Side-chain changes in a minibinder against a Duganella plasmid stabilization system protein

The target is a plasmid stabilization system protein from Duganella.

Target sequence: MKTRKVIVLDVARADFRKIKRHVKRDFGDLVWDEVNAEFKESIRKIGLNAEGGKNFTELEGVGGENFRMRLVRQTKVVYEFDDEKVLVHMFIHSNMDFRSHLFQRLFDI

Starting binder sequence: MEEVLEILRKAYEIAEEKLKNPKLKKEAREAYEKAKRMVEEAMEEGDEEKLRKLAENLDDAFDLAGDDDKQAAVFIAQIQ

Here is the predicted structure of the unmutated complex.
């Protein structure tokens, strides 16, 4: 397995912050700690084995064949990778479809 | 604003604790030193928007990296 550094793009950072704010507000800091333990483990696993993620086909018309995802609870961590690095593009909560998420992202830019 | 400052204080303390390890790798040491400088400079400047943005960026970086100093260095380097 090839280890890669993981870069979380600024727009994905914004996604992460929205999820954090939602979880803390609705469920509290202790639940956030539990959820975040899974997020940081997912980041570690992606860096250790980017090829191990599921194919994420919603981006095939926009990007390369290396778009993958890992599921953290009800959040999809969507990334691409090359031989040296991983780029995390988005965190998508399951109550929001992919096209709606892209629309919100474009208007937030 | 008190929440933003508490986040920055926590981030500063985390970096200080990490820097106590003399075996910390060079890149991680430099990143944690940079994080401290960013907090110090933002606090001296006093710009509320800059303080809030830095607090968000550092909080997220440390959350996502956890105890992985190499990963923390990557995330801290991404902060402008």
């Amino acid at each position: 397995m090839k280890t890669r550094k993981v870069i979380v793009l600024d727009v994905a950072r914004a996604d992460f912050r929205k999820i954090k704010r939602h979880v803390k507000r609705d469920f509290g800091d202790l639940v956030w700690d539990e959820v975040n333990a899974e997020f940081k483990e997912s980041i570690r696993k992606i860096g250790l084995n980017a090829e191990g993620g599921k194919n994420f086909t919603e981006l095939e018309g926009v990007g390369g064949e290396n778009f993958r995802m890992r599921l953290v609870r009800q959040t999809k961590v969507v990334y691409e990778f090359d031989d040296e690095k991983v780029l995390v593009h988005m965190f998508i909560h399951s109550n929001m479809d992919f096209r709606s998420h892209l629309f919100q992202r474009l208007f937030d830019i | 604003m008190e929440e933003v400052l508490e986040i920055l204080r926590k981030a500063y303390e985390i970096a200080e604790e990490k820097l106590k390890n003399p075996k910390l790798k060079k890149e991680a040491r430099e990143a944690y030193e940079k994080a401290k400088r960013m907090v110090e400079e933002a606090m001296e400047e006093g710009d509320e928007e800059k303080l809030r943005k830095l607090a968000e960026n550092l909080d997220d970086a440390f959350d996502l990296a956890g105890d992985d100093d190499k990963q923390a260095a990557v995330f801290i380097a991404q902060i402008q």

All structures and outcomes described here are computed predictions, and none has been verified by measurement.

1. The first variant changes the binder from E to A at position 56 and from L to Y at position 64, and the model predicts greatly impaired binding. Both positions lie in helix 3, where E56 forms a salt bridge with target R17 and L64 rests against target F16. The variant cannot be placed reliably on the target, so the lost charge and the added bulk both remain possible causes. The starting design is kept.

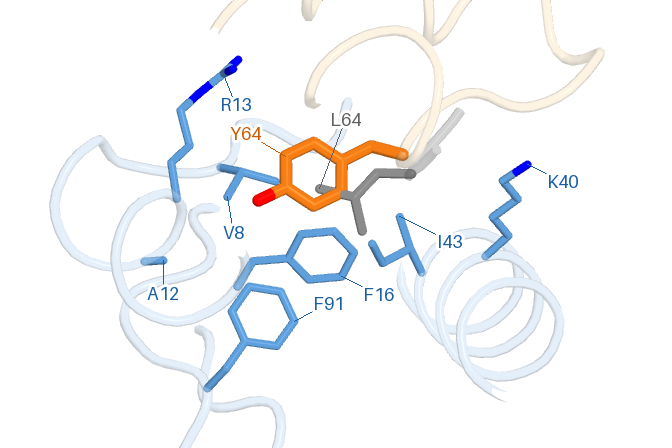
The change from L to Y at binder position 64 near target V8, F16 and I43, with the old side chain in gray, the new one in orange and target residues in blue. In every panel, a dashed line is a polar contact in that particular model; the description keeps to bonds found in a majority of the models.

2. Changing E to F at position 56 and D to R at position 59, within the binding region, is predicted to disfavor binding strongly. The original acids pair with target R17 and K20, respectively. No dependable binding geometry emerges, plausibly because the changes remove negative charge and bring a positive one toward a basic surface. Neither is retained.

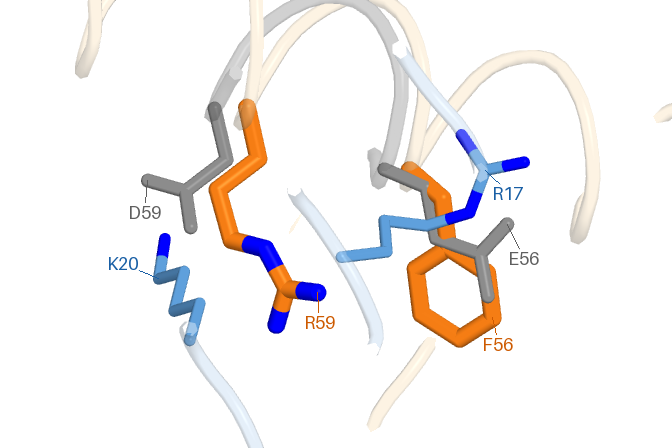
E to F at position 56 and D to R at position 59, with target R17 and K20.

3. Relative to the best design so far, D to N at position 59 seems, in the model, to disfavor complex formation. The salt bridge to target K20 dwindles to a marginal contact. Asparagine is close to aspartate in size but neutral, which suggests that the charge matters here. D59 stays.

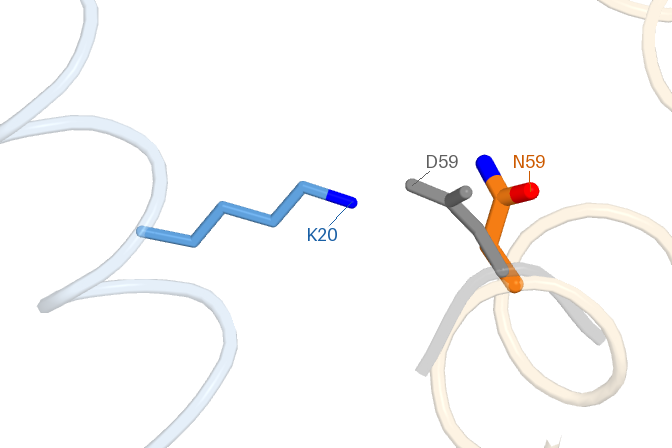
D to N at position 59, with target K20.

4. The calculations indicate that F to I at position 75 disfavors complex formation. In helix 4, binder F75 lies against target V8 and R13 and has a backbone hydrogen bond with R13. Isoleucine only grazes R13, although binder L64 gains contact with V8. The shorter, branched side chain probably covers this surface less well than the ring, and F75 is kept.

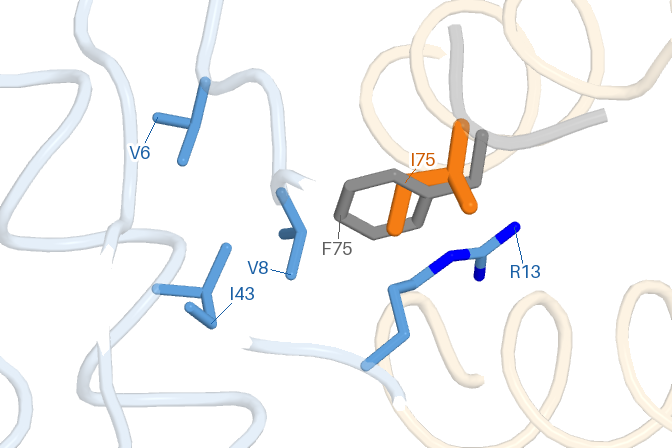
F to I at position 75, with target V6, V8, R13 and I43.

5. Introducing F to Y at position 62 and L to I at position 64 is expected to make binding much weaker. Binder F62 has no persistent target contact, whereas L64 meets target F16. The model finds no trustworthy arrangement for the complex, and this variant cannot separate the effects of the changes. Both are dropped.

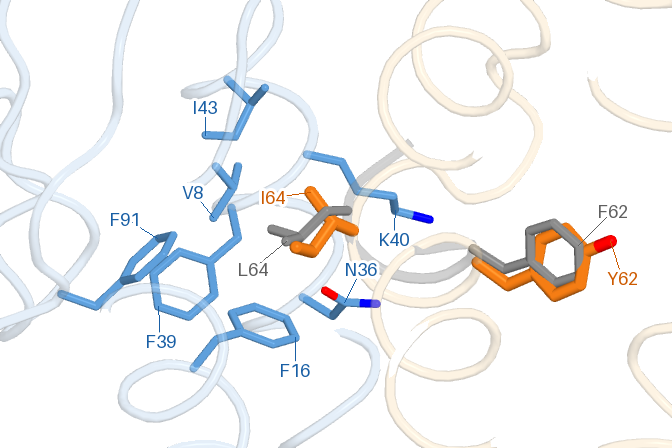
F to Y at position 62 and L to I at position 64, with target F16, N36, F39 and I43.

6. For G to E at position 66, the model predicts severely impaired binding. Binder G66 sits in the loop between helices 3 and 4 and just brushes target K40. Although glutamate could in principle pair with that lysine, the variant has no reliable bound position. The loop may need the small size or backbone freedom of glycine, which is retained.

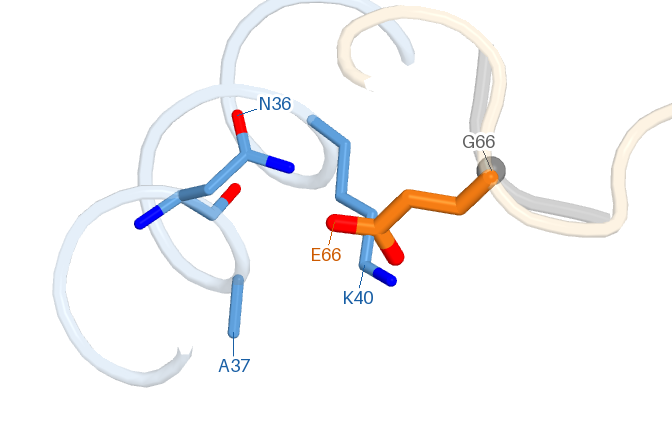
G to E at position 66, laid onto the earlier design's pose, with target N36, A37 and K40.

7. Within the binding region, D to E at position 60 together with L to I at position 64 is predicted to disfavor binding markedly. Binder D60 forms salt bridges with target R17 and K20 and, like L64, contacts target F16. Charge and hydrophobic character are conserved, yet the placement of the binder becomes uncertain, suggesting sensitivity to side-chain length or shape. The pair is discarded.

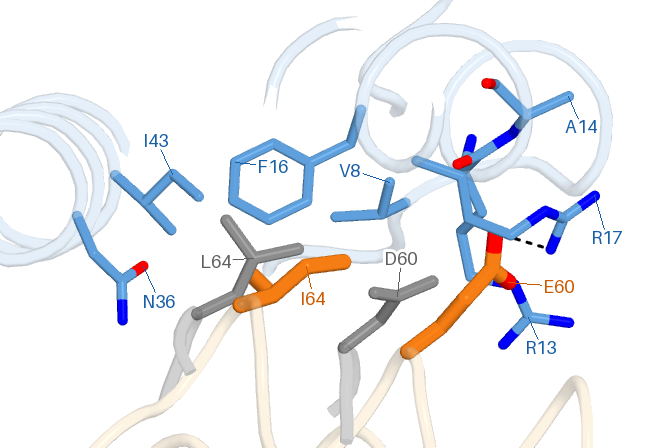
D to E at position 60 and L to I at position 64, with target R13, F16 and R17.

8. Compared with the best design so far, F to Y at position 75 appears to disfavor the modelled complex. Tyrosine still meets target V8 but loses the packing and backbone hydrogen bond with target R13. Elsewhere, binder L64 gains contact with V8, and binder Q71 parts from target I43. The added hydroxyl may alter how the ring is seated, and phenylalanine again stays.

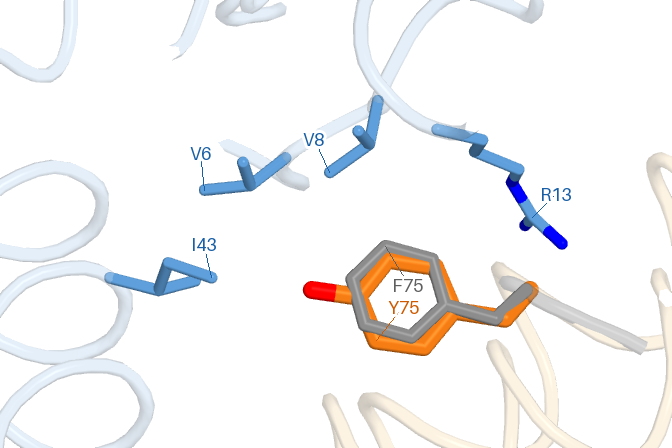
F to Y at position 75, with target V6, V8, R13 and I43.

9. The calculations indicate that L to I at position 64, on its own, strongly disfavors complex formation. Leucine packs against target F16, whereas the isoleucine variant has no well-defined placement. Since the residues are isomers, the likely cause is shape, with branching next to the backbone suiting the site or the helix poorly. This change could suffice to explain variants 5 and 7, although their other changes are not thereby shown to be harmless. L64 is kept.

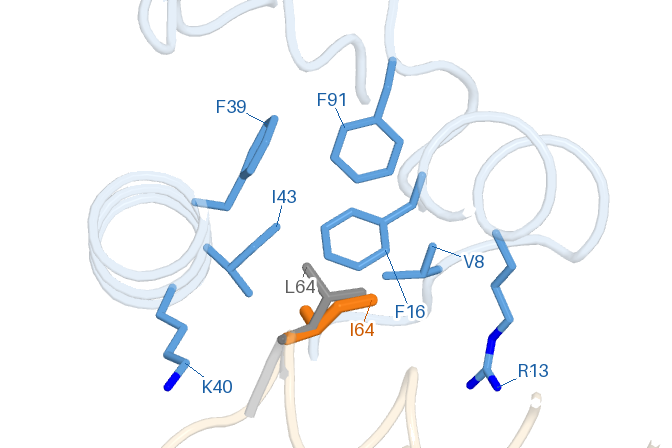
L to I at position 64, with target V8, F16, F39 and I43.

10. Introducing Q to H at position 78 is expected to make binding weaker. Binder Q78, in helix 4, hydrogen-bonds to the backbone of target V8, while histidine instead leans on target I7. That packing seems a poor substitute for a polar bond to the target strand, and the change is not adopted.

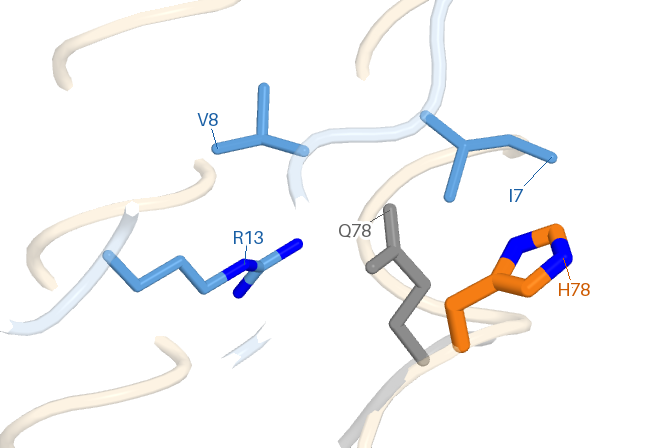
Q to H at position 78, with target I7, V8 and R13.

11. For Q to I at position 71, the model gives greatly impaired binding. Binder Q71, also in helix 4, hydrogen-bonds to the backbone of target V6 and lies against target I43. An isoleucine side chain cannot form such a bond, which may be why no convincing complex is found. The starting design remains the best so far.

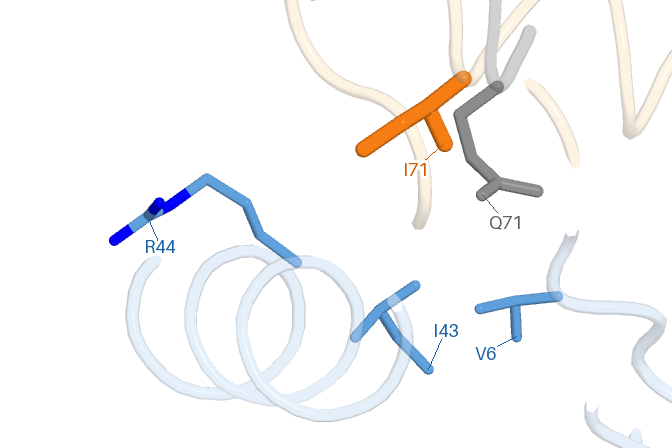
Q to I at position 71, with target V6, I43 and R44.

12. Changing D to N at position 68 and K to A at position 70, beside the binding region, is predicted to favor binding. Neither original residue touches the target consistently. Afterwards, N68 in the binder loop lightly touches target R44, and A70 in helix 4 still has no lasting contact. These contacts do not explain the gain, and neither change can be credited alone. Both are carried forward.

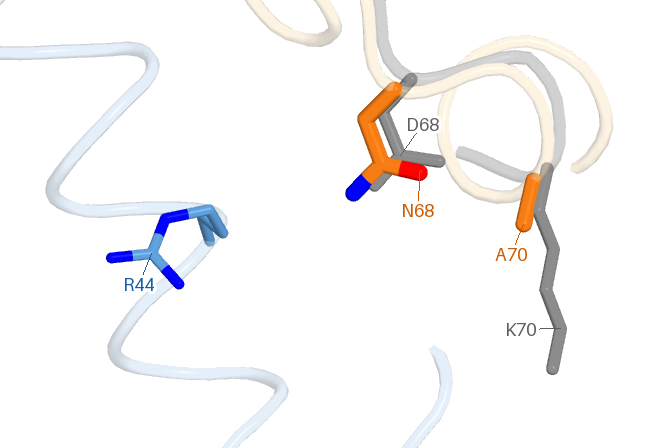
D to N at position 68 and K to A at position 70, with target R44.

13. Relative to this new best design, L to I at position 64 with N to D at position 68 seems to disfavor the computed complex strongly. Binder L64 now contacts target F16 and I43, and N68 skims target R44, but the variant cannot be positioned with confidence. Given variant 9, isoleucine is the likelier cause, while the cost of the reversion is unknown. Neither change is kept.

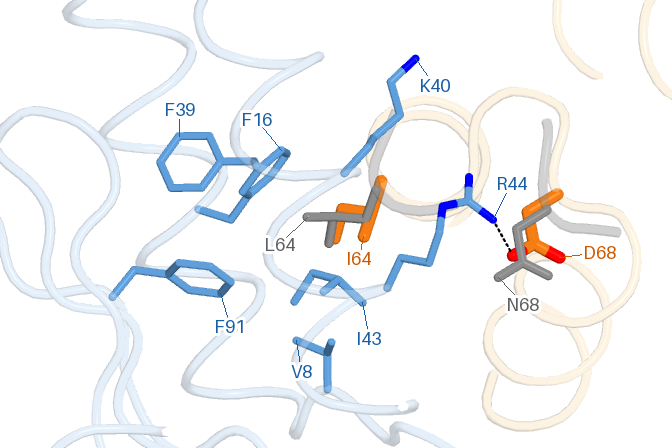
L to I at position 64 and N to D at position 68, with target F16, I43 and R44.

14. According to the calculations, L to W at position 64 heavily disfavors complex formation. The fit of leucine against target F16 and I43 gives way to an uncertain placement. Tryptophan is probably too bulky, as tyrosine may be in variant 1, and the isoleucine result suggests that the site selects for shape as well as size. Leucine is retained.

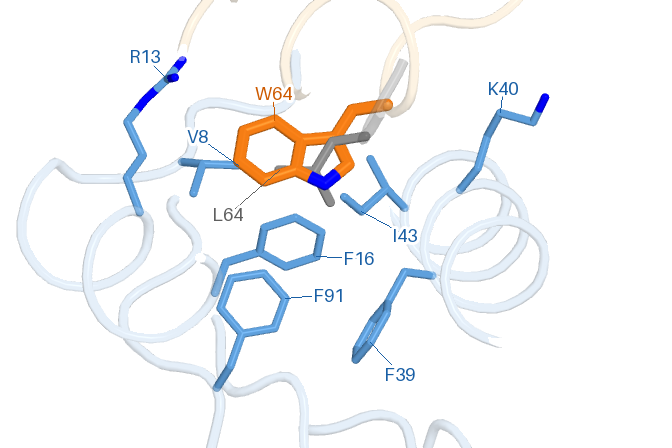
L to W at position 64, with target V8, F16, I43 and F91.

15. Introducing D to E at both positions 60 and 63 is expected to make binding far weaker. Binder D60 pairs with target R17 and K20. Binder D63 also pairs with K20, packs against target F16 and N36, hydrogen-bonds to target W32 and has a backbone hydrogen bond with N36. The longer acids yield no reliable complex, perhaps because one or both overshoot this closely spaced network. The aspartates stay.

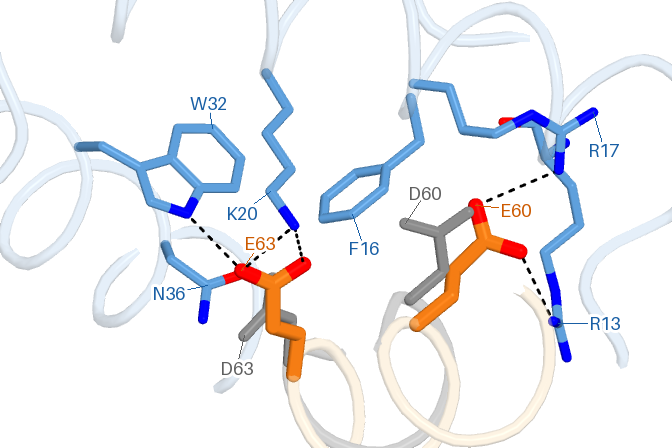
D to E at positions 60 and 63, with target F16, R17, K20, W32 and N36.

16. For A to Y at position 61, the model predicts improved binding. From helix 3, alanine scarcely reaches target R13, whereas tyrosine packs against it. R13 also gains a hydrogen bond with binder N57 and a salt bridge with binder D60, while binder D63 loses its bond to target W32. The ring plausibly holds the flexible arginine where polar partners can reach it. Y61 is carried forward with N68 and A70.

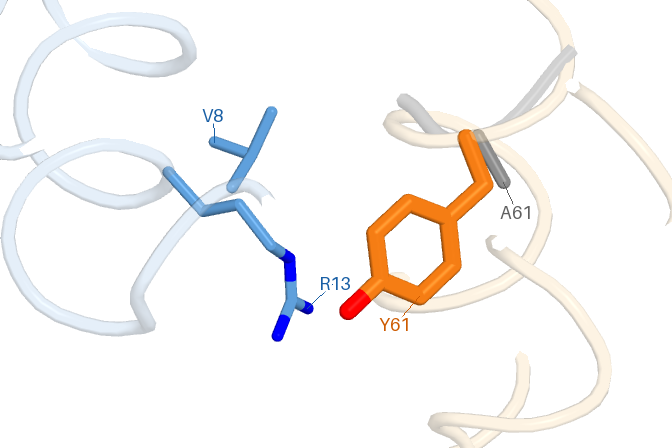
A to Y at position 61, with target V8 and R13.

17. Within the binding region, D to F at position 63 is predicted to disfavor binding sharply. Aspartate forms a salt bridge with target K20 and fits against target F16 and N36. With phenylalanine the bound geometry is unresolved, probably because a large, uncharged ring suits this partly polar site poorly. D63 is kept.

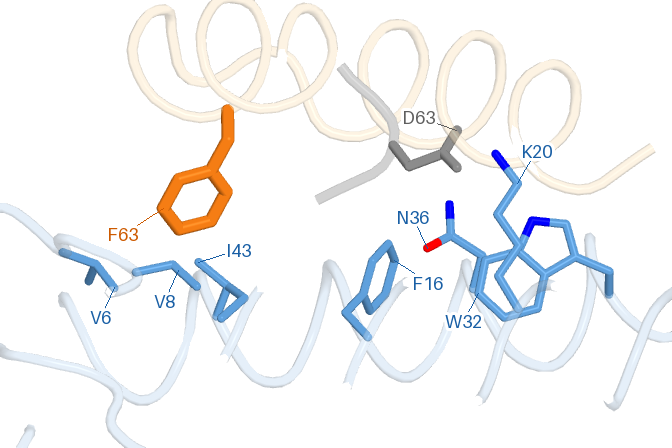
D to F at position 63, laid onto the earlier design's pose, with target F16, K20, W32 and N36.

18. Against the best design so far, L to I at position 64 with A to L at position 65 appears to disfavor the modelled complex greatly. I64 keeps leucine's contacts with target V8 and F16, and L65 reaches target V6 where alanine has no stable contact. However, the binder shifts, and its Q71 gains contact with target K5 and a hydrogen bond to the backbone of target R4. Binder Y61, Q71 and F75 lose their packing against target R13, I43 and V8, respectively. These losses apparently outweigh the gains, and both changes are dropped.

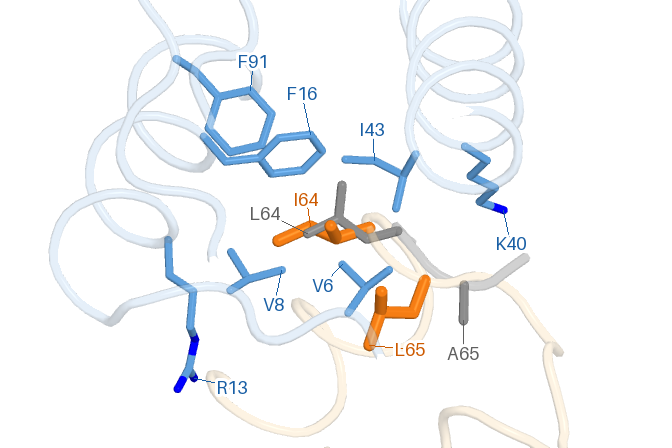
L to I at position 64 and A to L at position 65, with target V6, V8, R13, F16 and I43.

19. The calculations indicate that I to K at position 14, K to R at position 34 and M to L at position 43 together favor complex formation. These positions, in binder helices 1 and 2, have no sustained target contact before or after. Binder L64 regains contact with target I43, so an indirect effect through the binder's fold is possible, but the contacts neither establish this nor single out a change. All three are kept.

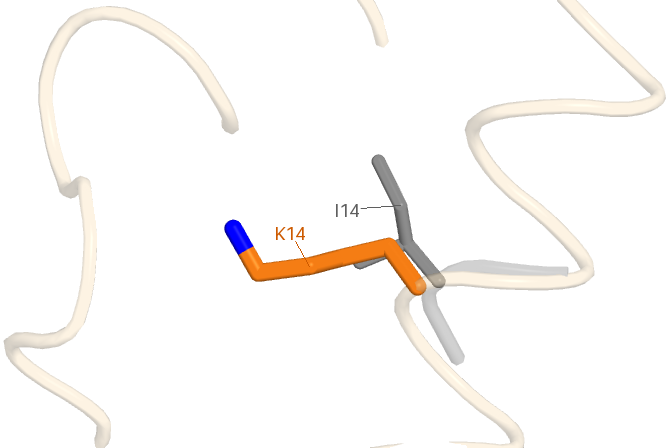
I to K at binder position 14, with no target residue close enough to be drawn.

Variant 19 is the best design overall and is predicted to bind far better than the starting design. It differs from the start by K14, R34, L43, Y61, N68 and A70.

Final binder sequence: MEEVLEILRKAYEKAEEKLKNPKLKKEAREAYERAKRMVEEALEEGDEEKLRKLAENLDDYFDLAGDNDAQAAVFIAQIQ

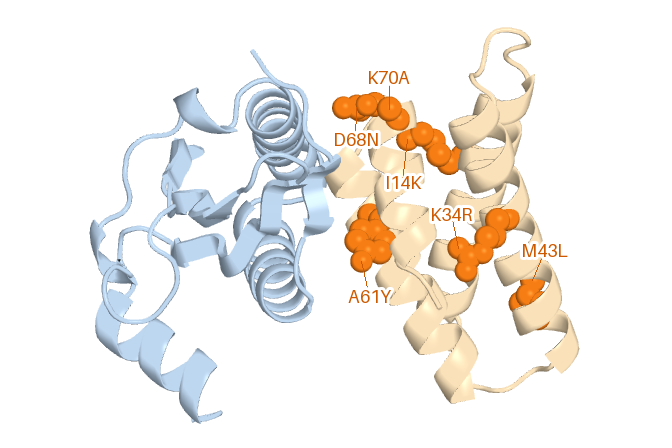
The whole final complex, with the target in pale blue, the binder in pale orange and the side chains that differ from the start as orange spheres.

The predictions favor a binder whose helix 3 presents acids to the target's basic residues. In the final design, binder E56 pairs with target R17, D60 with target R13 and R17, and D59 and D63 with target K20. Tyrosine is preferred to alanine at binder position 61, where it lies against target R13 beside a hydrogen bond from binder N57. Position 64 calls for leucine, seated against target V8, F16 and I43.

In helix 4, the predictions favor glutamine at position 71 for its bond to the backbone of target V6, and phenylalanine at 75 against target V8, with binder V74 resting on target K5. Glutamine is also preferred to histidine at 78, although its hydrogen bond is not among the final contacts. They argue against removing the charge at binder position 59, lengthening the acids at 60 and 63 together, placing phenylalanine at 63, putting isoleucine or a large aromatic residue at 64, and replacing the loop glycine at 66 with glutamate. Changes with little or no target contact can also improve predicted binding, though here they do so only in groups whose individual contributions are unknown.